Review of minibinder edits against a Rhizophagus clarus peptidase A2 domain protein

The target is a peptidase A2 domain-containing protein from Rhizophagus clarus. Its site is a patch of strands and adjoining loops, with hydrophobic side chains among charged and polar ones.

Target sequence: MAQNYQQIISCENSENIMPYIWIWLRDCEGTMHRIKALVDSGCTNTTIGENFVKGLGLRTEKITNPHTVQTGNGPLEITHEIKMLTWFGTHKVDEELIRFEVGLVLTILIGMDIQHGNNWNKESDNGLIRTKYNSEIPLIGSEIYESAYAQYVFK

Starting minibinder, 74 residues: SLLRPLTEEEIKRMSAEEIYEKIKNVGNQQYMFTALFFADEDVLEKVVELLEREGYEDKEIVEVAKELLEGKRR

Folding the sequences together gives this model.
């Protein structure tokens, strides 16, 4: 049991599912890793946490124009990036070269740069994201926040 | 013996039985995922059949193999 993260209370009469998806990344030895990523409408630029960069042995590059973004946890300085081939979901043709900004976050955030650029549409009733190619990326179930207590655990 | 990740080239030359044996003998989930990820559709289909017939103990491996197979069929 590695972790819990706090949860969001939404309309009390509806299920509230955090929009996680599985992605595949390749480490420095060529080994494939299946990693949970959060589809985050509040995130402009797709971001990978430093823990994944270190754990996967990935080489990063300094960006030309470092900047600071404001988050719910305060300022986040962005100085490095990595471009990686990434698979989304289970669809064979969903391999893309993705630019990730490196941040001091605990997860991988799929930002609006990817979501908007690929015209992702969340179909919450169907538990999936539909792309502009009419392909489907399944949403991973998250615990539903149905009462006044916080929860959520994933590997 | 020393464990190392299989290359994509090595995996694409393996039979389903060879991949299944590697899955059974390797204690590293990422190496198993790598073999499943790069296996061609026809080989992966047979690997899934073997995993299910033999009742392979790690259900996450079985489920991931099935997910990858569905992706390759599209």
């Amino acid at each position: 049991m590695a972790q819990n993260y706090q949860q969001i209370i939404s309309c009390e009469n509806s299920e509230n599912i955090m929009p996680y998806i599985w992605i595949w990344l390749r480490d420095c030895e060529g080994t494939m890793h299946r990693i949970k990523a959060l589809v985050d409408s509040g995130c402009t630029n797709t971001t990978i946490g430093e823990n994944f960069v270190k754990g996967l042995g990935l080489r990063t590059e300094k960006i030309t124009n470092p900047h600071t973004v404001q988050t719910g946890n305060g300022p986040l300085e962005i100085t490095h990036e990595i471009k990686m081939l990434t698979w989304f979901g289970t669809h064979k043709v969903d391999e893309e070269l993705i630019r990730f900004e490196v941040g001091l976050v605990l997860t991988i955030l799929i930002g609006m740069d990817i979501q908007h650029g690929n015209n992702w549409n969340k179909e919450s009733d169907n538990g999936l994201i539909r792309t502009k190619y009419n392909s489907e990326i399944p949403l991973i179930g998250s615990e539903i926040y149905e009462s006044a207590y916080a929860q959520y655990v994933f590997k | 013996s020393l464990l190392r990740p299989l290359t994509e080239e090595e995996i694409k030359r393996m039979s389903a039985e060879e991949i299944y044996e590697k899955i059974k003998n390797v204690g590293n989930q990422q190496y198993m995922f790598t073999a499943l990820f790069f296996a061609d559709e026809d080989v992966l289909e047979k690997v899934v059949e073997l995993l299910e017939r033999e009742g392979y103990e790690d259900k996450e491996i079985v489920e991931v193999a099935k997910e990858l197979l569905e992706g390759k069929r599209r």

At the start, binder helix 3 lies against target Trp24, Arg26, Trp87 and the strand from Thr31 to Arg34, while helix 5 meets target Trp24 and Arg34. All structures here are computer models, and effects on binding are predicted from them rather than measured. Each candidate is built on and compared with the baseline, the best design so far.

Candidate 1. The edit p.Gln29Phe brings a large predicted loss. Binder Gln29, in helix 3, has no steady target contact, and the variant cannot be placed reliably, so contacts do not explain the result.

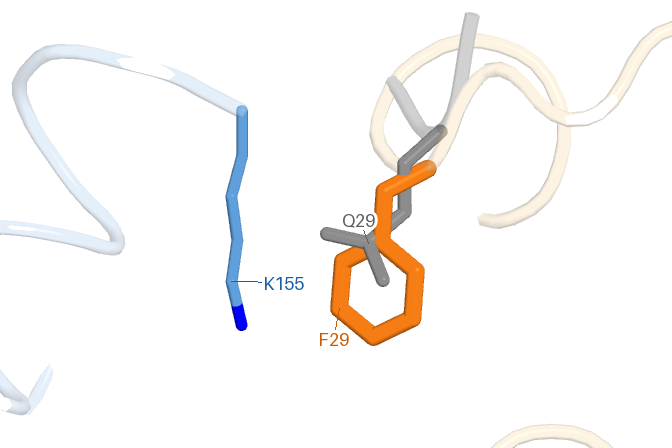
The p.Gln29Phe edit with target Lys155, showing the old side chain in gray, the new one in orange and the target in blue. The close-ups each come from a single predicted structure, whose polar contacts are dashed; some don't hold up in repeat predictions, and the text doesn't count them.

Candidate 2. With p.Thr34Asp + p.Val64Phe, predicted binding is greatly reduced. In the baseline, binder Thr34 rests against target Met32 and hydrogen-bonds to its backbone, while binder Val64 touches target Trp24 and Arg34. No dependable pose emerges for the variant. A charge beside methionine or an oversized ring could be responsible, but the effects cannot be separated.

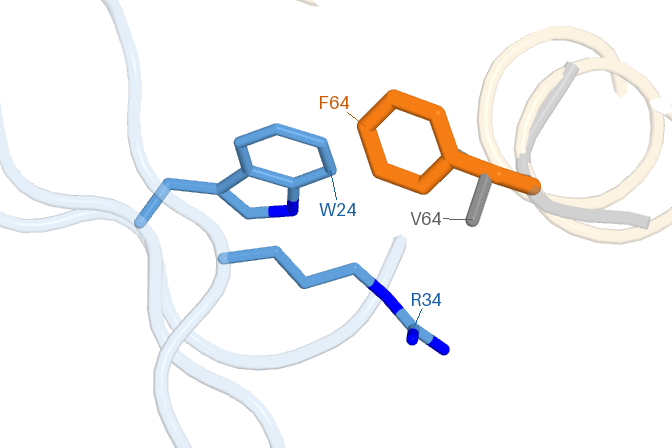
The p.Val64Phe edit laid onto the earlier pose, with target Trp24 and Arg34.

Candidate 3. A large predicted loss follows p.Leu68Asp. Binder Leu68, in helix 5, lies against target Trp24, and with aspartate there the binder's placement becomes uncertain. A short, charged side chain is probably a poor substitute for leucine against the indole ring.

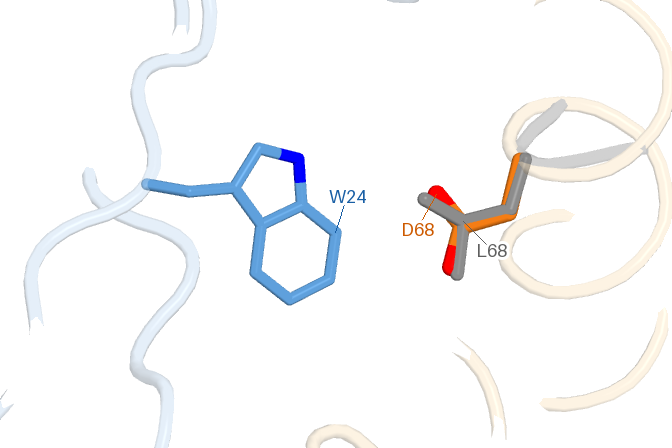
The p.Leu68Asp edit laid onto the earlier pose, with target Trp24.

Candidate 4. Combining p.Phe33Val + p.Val64Tyr reduces predicted binding sharply. Both original binder residues contact target Trp24 and Arg34. The variant adopts a different pose, where binder Val33 meets target Lys36, and binder Tyr64 touches target Trp22 and Arg34, hydrogen-bonding to the latter's backbone. These contacts apparently fail to replace the packing around target Trp24.

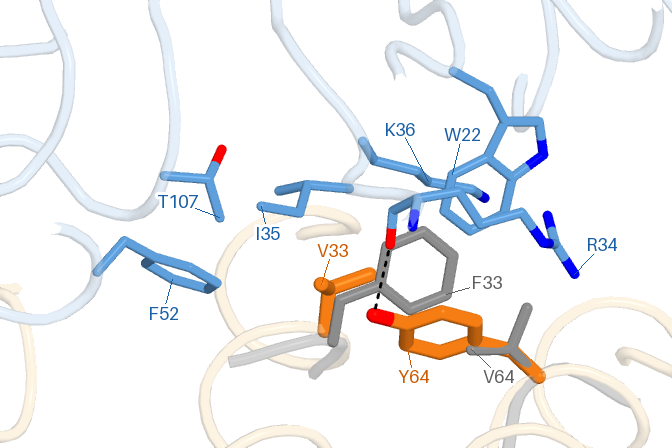
The edits p.Phe33Val + p.Val64Tyr, with the old binder laid onto the new pose, near target Trp22, Arg34 and Lys36.

Candidate 5. The loop edit p.Pro5Lys gives a predicted gain. Binder Pro5 only rests against target Glu29, whereas lysine keeps that contact and adds a hydrogen bond to the glutamate's backbone. A flexible, positively charged donor plausibly suits this acidic spot. The edit enters the baseline.

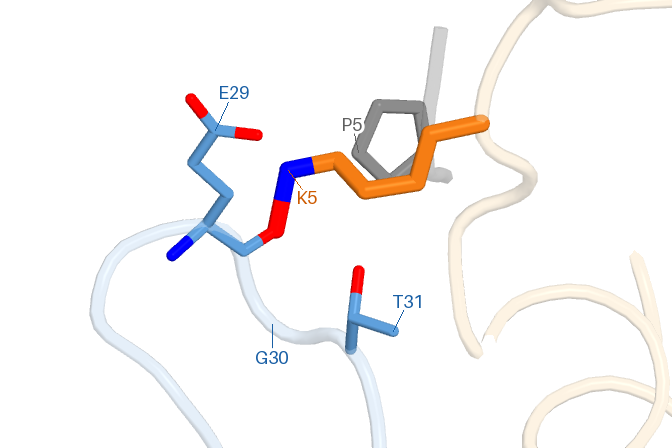
The p.Pro5Lys edit beside target Glu29, Gly30 and Thr31.

Candidate 6. Predicted binding is greatly reduced by p.Glu8Arg + p.Glu63Asp. In the baseline, binder Glu8 in helix 1 forms a salt bridge with target Arg26, and binder Glu63 in helix 5 only grazes target Phe154. The variant has no trustworthy pose. Repulsion between the arginines is a reasonable suspect, though neither edit is tested alone.

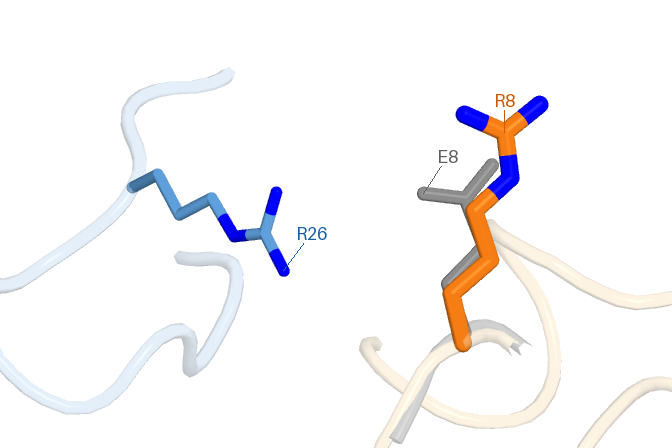
The p.Glu8Arg edit with target Arg26.

Candidate 7. The pair p.Leu68Phe + p.Arg73Ile, both in helix 5, produces a large predicted loss. Binder Leu68 contacts target Trp24, while binder Arg73 has no consistent partner, and the edited complex cannot be modelled with confidence. A rigid ring may fit the tryptophan less well than leucine, but the second edit could also contribute.

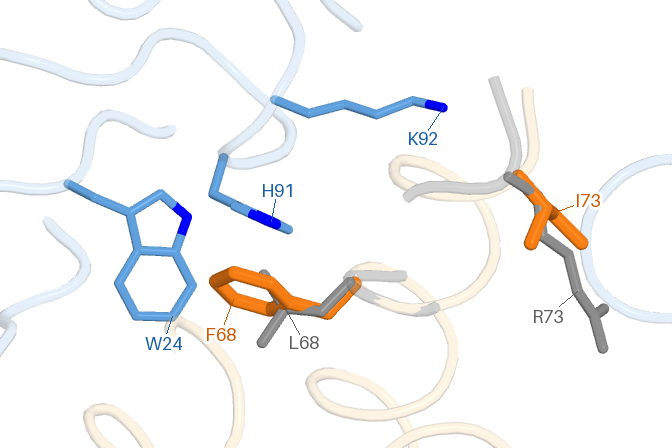
The edits p.Leu68Phe + p.Arg73Ile laid onto the earlier pose, with target Trp24, His91 and Lys92.

Candidate 8. With p.Glu70Lys, predicted binding is reduced. Binder Glu70, in helix 5, makes no lasting target contact, whereas lysine reaches target Tyr152. The added contact does not explain the loss, which might instead reflect the charge reversal.

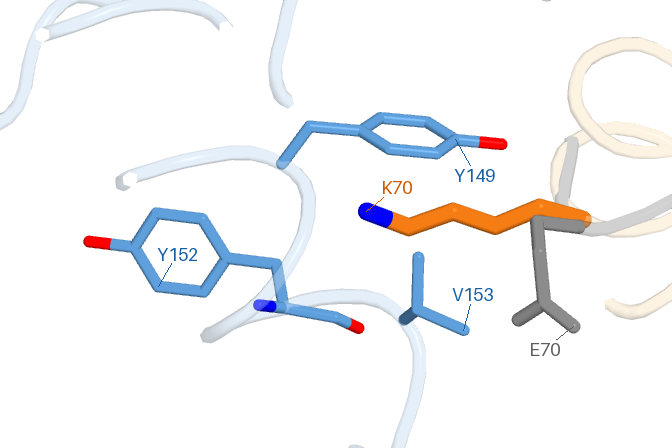
The p.Glu70Lys edit with target Tyr149, Tyr152 and Val153.

Candidate 9. Predicted binding is improved by p.Gln30Asn. Binder Gln30, in helix 3, lies against target Thr31 and His33. Asparagine gives up the threonine contact, keeps the histidine contact and adds a hydrogen bond to it. The shorter side chain probably positions its amide better for that bond. This edit joins p.Pro5Lys in the baseline.

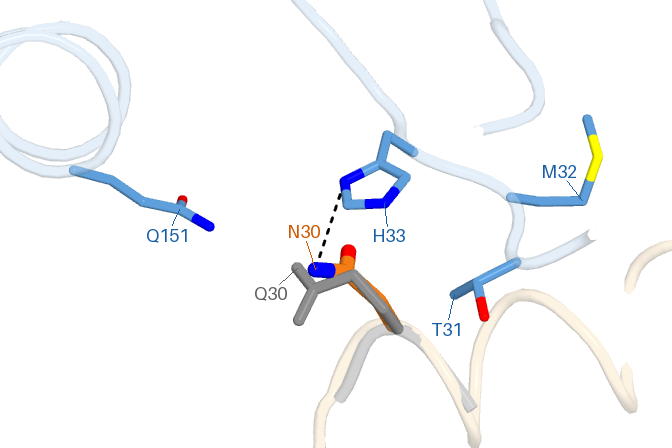
The p.Gln30Asn edit beside target Thr31, Met32 and His33.

Candidate 10. Together, p.Lys22Tyr + p.Arg74Ser yield a predicted gain. Binder position 22, in helix 2, has no steady target contact with either side chain. The binder's terminal Arg74 touches target Val93 in the baseline, and serine drops that contact. The contacts offer no explanation, and neither edit can be credited alone. Both are carried forward.

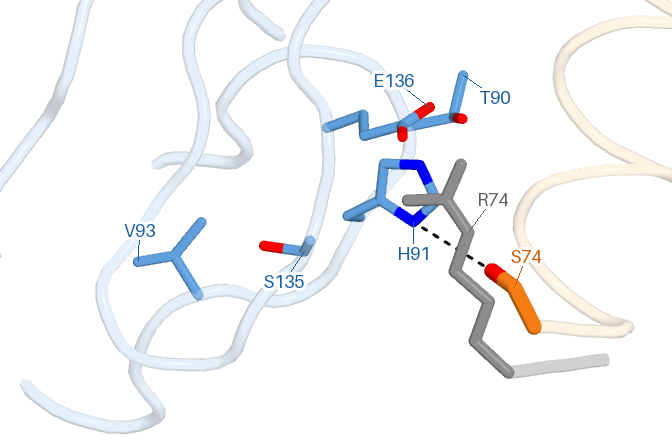
The p.Arg74Ser edit with target Thr90, His91 and Val93.

Candidate 11. For p.Thr34Asn + p.Phe37Ser, the result is a large predicted loss. In the baseline, binder Thr34 hydrogen-bonds to the backbone of target Met32, and binder Phe37 nestles among target Trp24, Met32 and Trp87. The variant finds no reliable placement. Removing the ring from this hydrophobic cluster is likely costly, although the threonine edit may share responsibility.

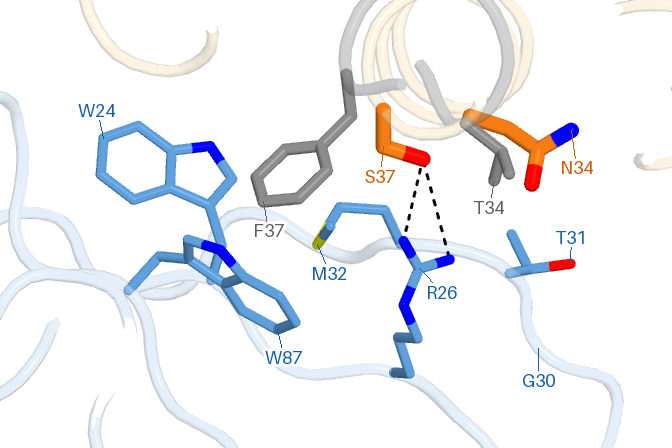
The edits p.Thr34Asn + p.Phe37Ser with target Trp24, Met32 and Trp87.

Candidate 12. On its own, p.Phe33Val reduces predicted binding. Binder Phe33 spans target Trp24 and Arg34, but valine reaches only the tryptophan. The hydrogen bond between binder Asn30 and target His33 also disappears, suggesting that the larger ring helps seat helix 3.

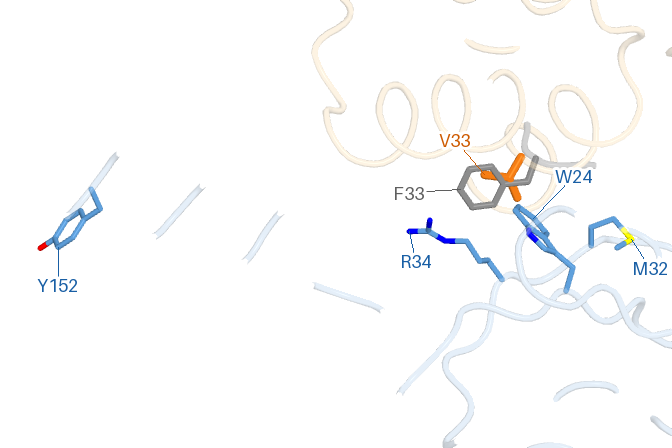
The p.Phe33Val edit with target Trp24, Met32 and Arg34.

Candidate 13. A predicted loss accompanies p.Phe37Tyr. Like the phenylalanine, binder Tyr37 contacts target Trp24 and Met32, but it leaves target Trp87 to touch and hydrogen-bond to target Glu95. The pose shifts: binder Ser74 now meets target His91, and binder Asn30 loses its packing against target His33. Accommodating the hydroxyl seems to cost more than the new bond returns.

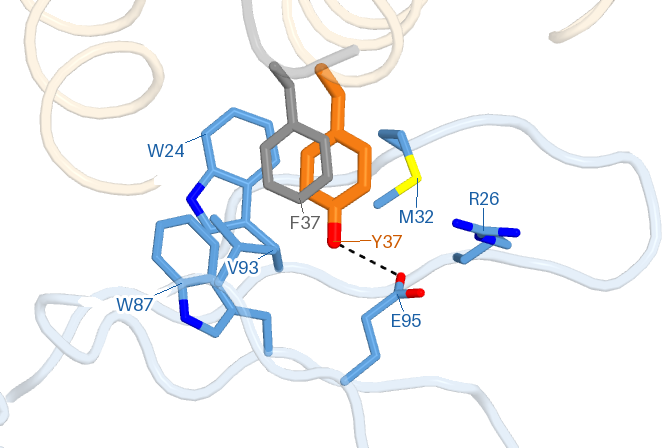
The p.Phe37Tyr edit with target Trp24, Met32, Trp87 and Glu95.

Candidate 14. The edit p.Val64Glu leaves predicted binding greatly reduced. Glutamate retains valine's contacts with target Trp24 and Arg34 and forms a salt bridge to the arginine, but binder Glu67 loses its own bridge to that residue. One ion pair thus replaces another, probably at the price of partly burying a charge beside the tryptophan.

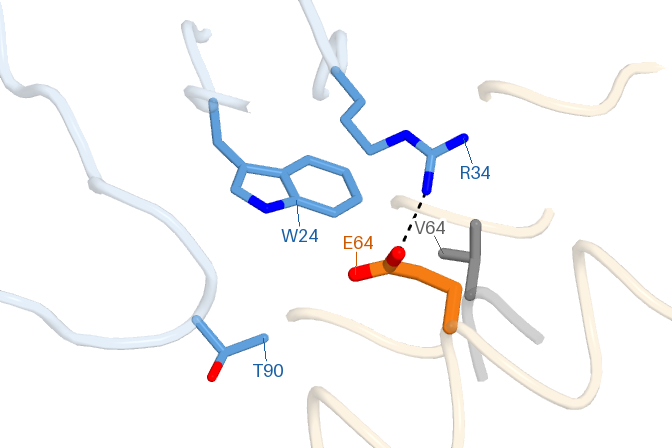
The p.Val64Glu edit with target Trp24, Arg34 and Thr90.

Candidate 15. Predicted binding is reduced with p.Asn30Ser. Binder Ser30 still hydrogen-bonds to target His33 but lacks asparagine's packing against it, while binder Glu67 gains a contact with target Thr90. Since glutamine offers only packing and serine only the bond, asparagine's advantage appears to lie in supplying both.

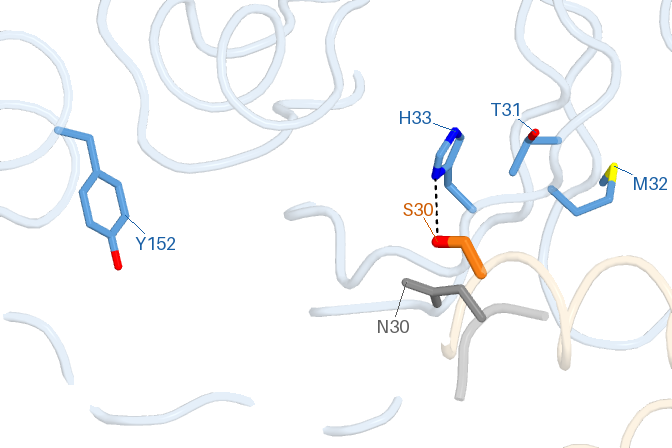
The p.Asn30Ser edit beside target Thr31, Met32 and His33.

Candidate 16. From p.Glu8Tyr comes a predicted loss. The salt bridge between binder Glu8 and target Arg26 gives way to a glancing tyrosine contact. This suggests that the negative charge matters here, in keeping with candidate 6.

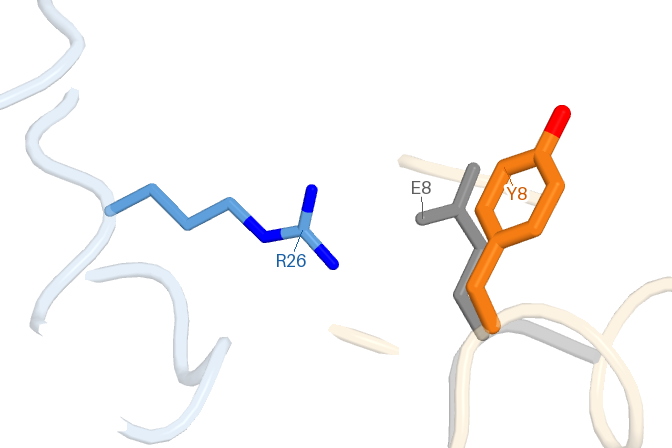
The p.Glu8Tyr edit with target Arg26.

The best design overall is candidate 10, carrying p.Pro5Lys + p.Lys22Tyr + p.Gln30Asn + p.Arg74Ser. Its predicted binding is greatly improved over the start, and its interface is modelled with confidence. In that model, binder Lys5 forms a salt bridge with target Glu29, and binder Glu60 and Glu67 both pair with target Arg34.

Final sequence: SLLRKLTEEEIKRMSAEEIYEYIKNVGNQNYMFTALFFADEDVLEKVVELLEREGYEDKEIVEVAKELLEGKRS

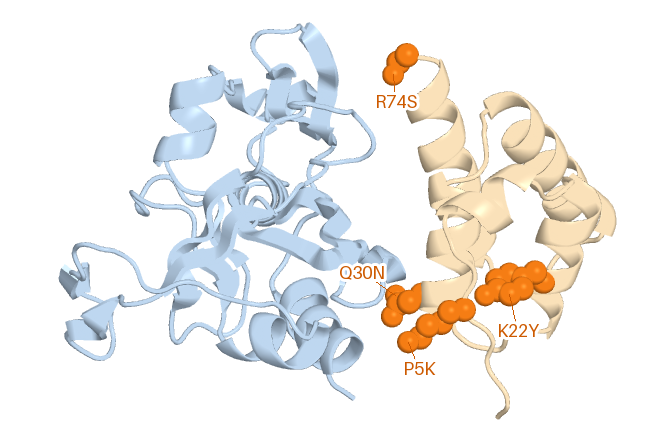
The whole final complex, with the target in pale blue, the binder in pale orange and side chains that differ from the start as orange spheres.

For this target, the predictions favor a closely fitted hydrophobic face over target Trp24, Met32 and Trp87. On the binder, that means phenylalanine at 33 and 37 and aliphatic side chains at 64 and 68, here valine and leucine. Binder Thr34 adds a hydrogen bond to the target backbone, though it is never edited alone, and binder Tyr31 and Phe38 supply further packing that remains untested.

Around that face, the predictions favor matched polar partners: binder Asn30 for target His33, binder Lys5 for target Glu29, and binder Glu8 for target Arg26, with binder glutamates at 60 and 67 modelled against target Arg34. They disfavor acidic residues at binder positions 64 and 68, a smaller side chain at 33, a ring hydroxyl at 37 and loss of the acid at 8. Phenylalanine at binder position 29 and lysine at 70 also bring predicted losses, so a position without a steady target contact is not necessarily free to change.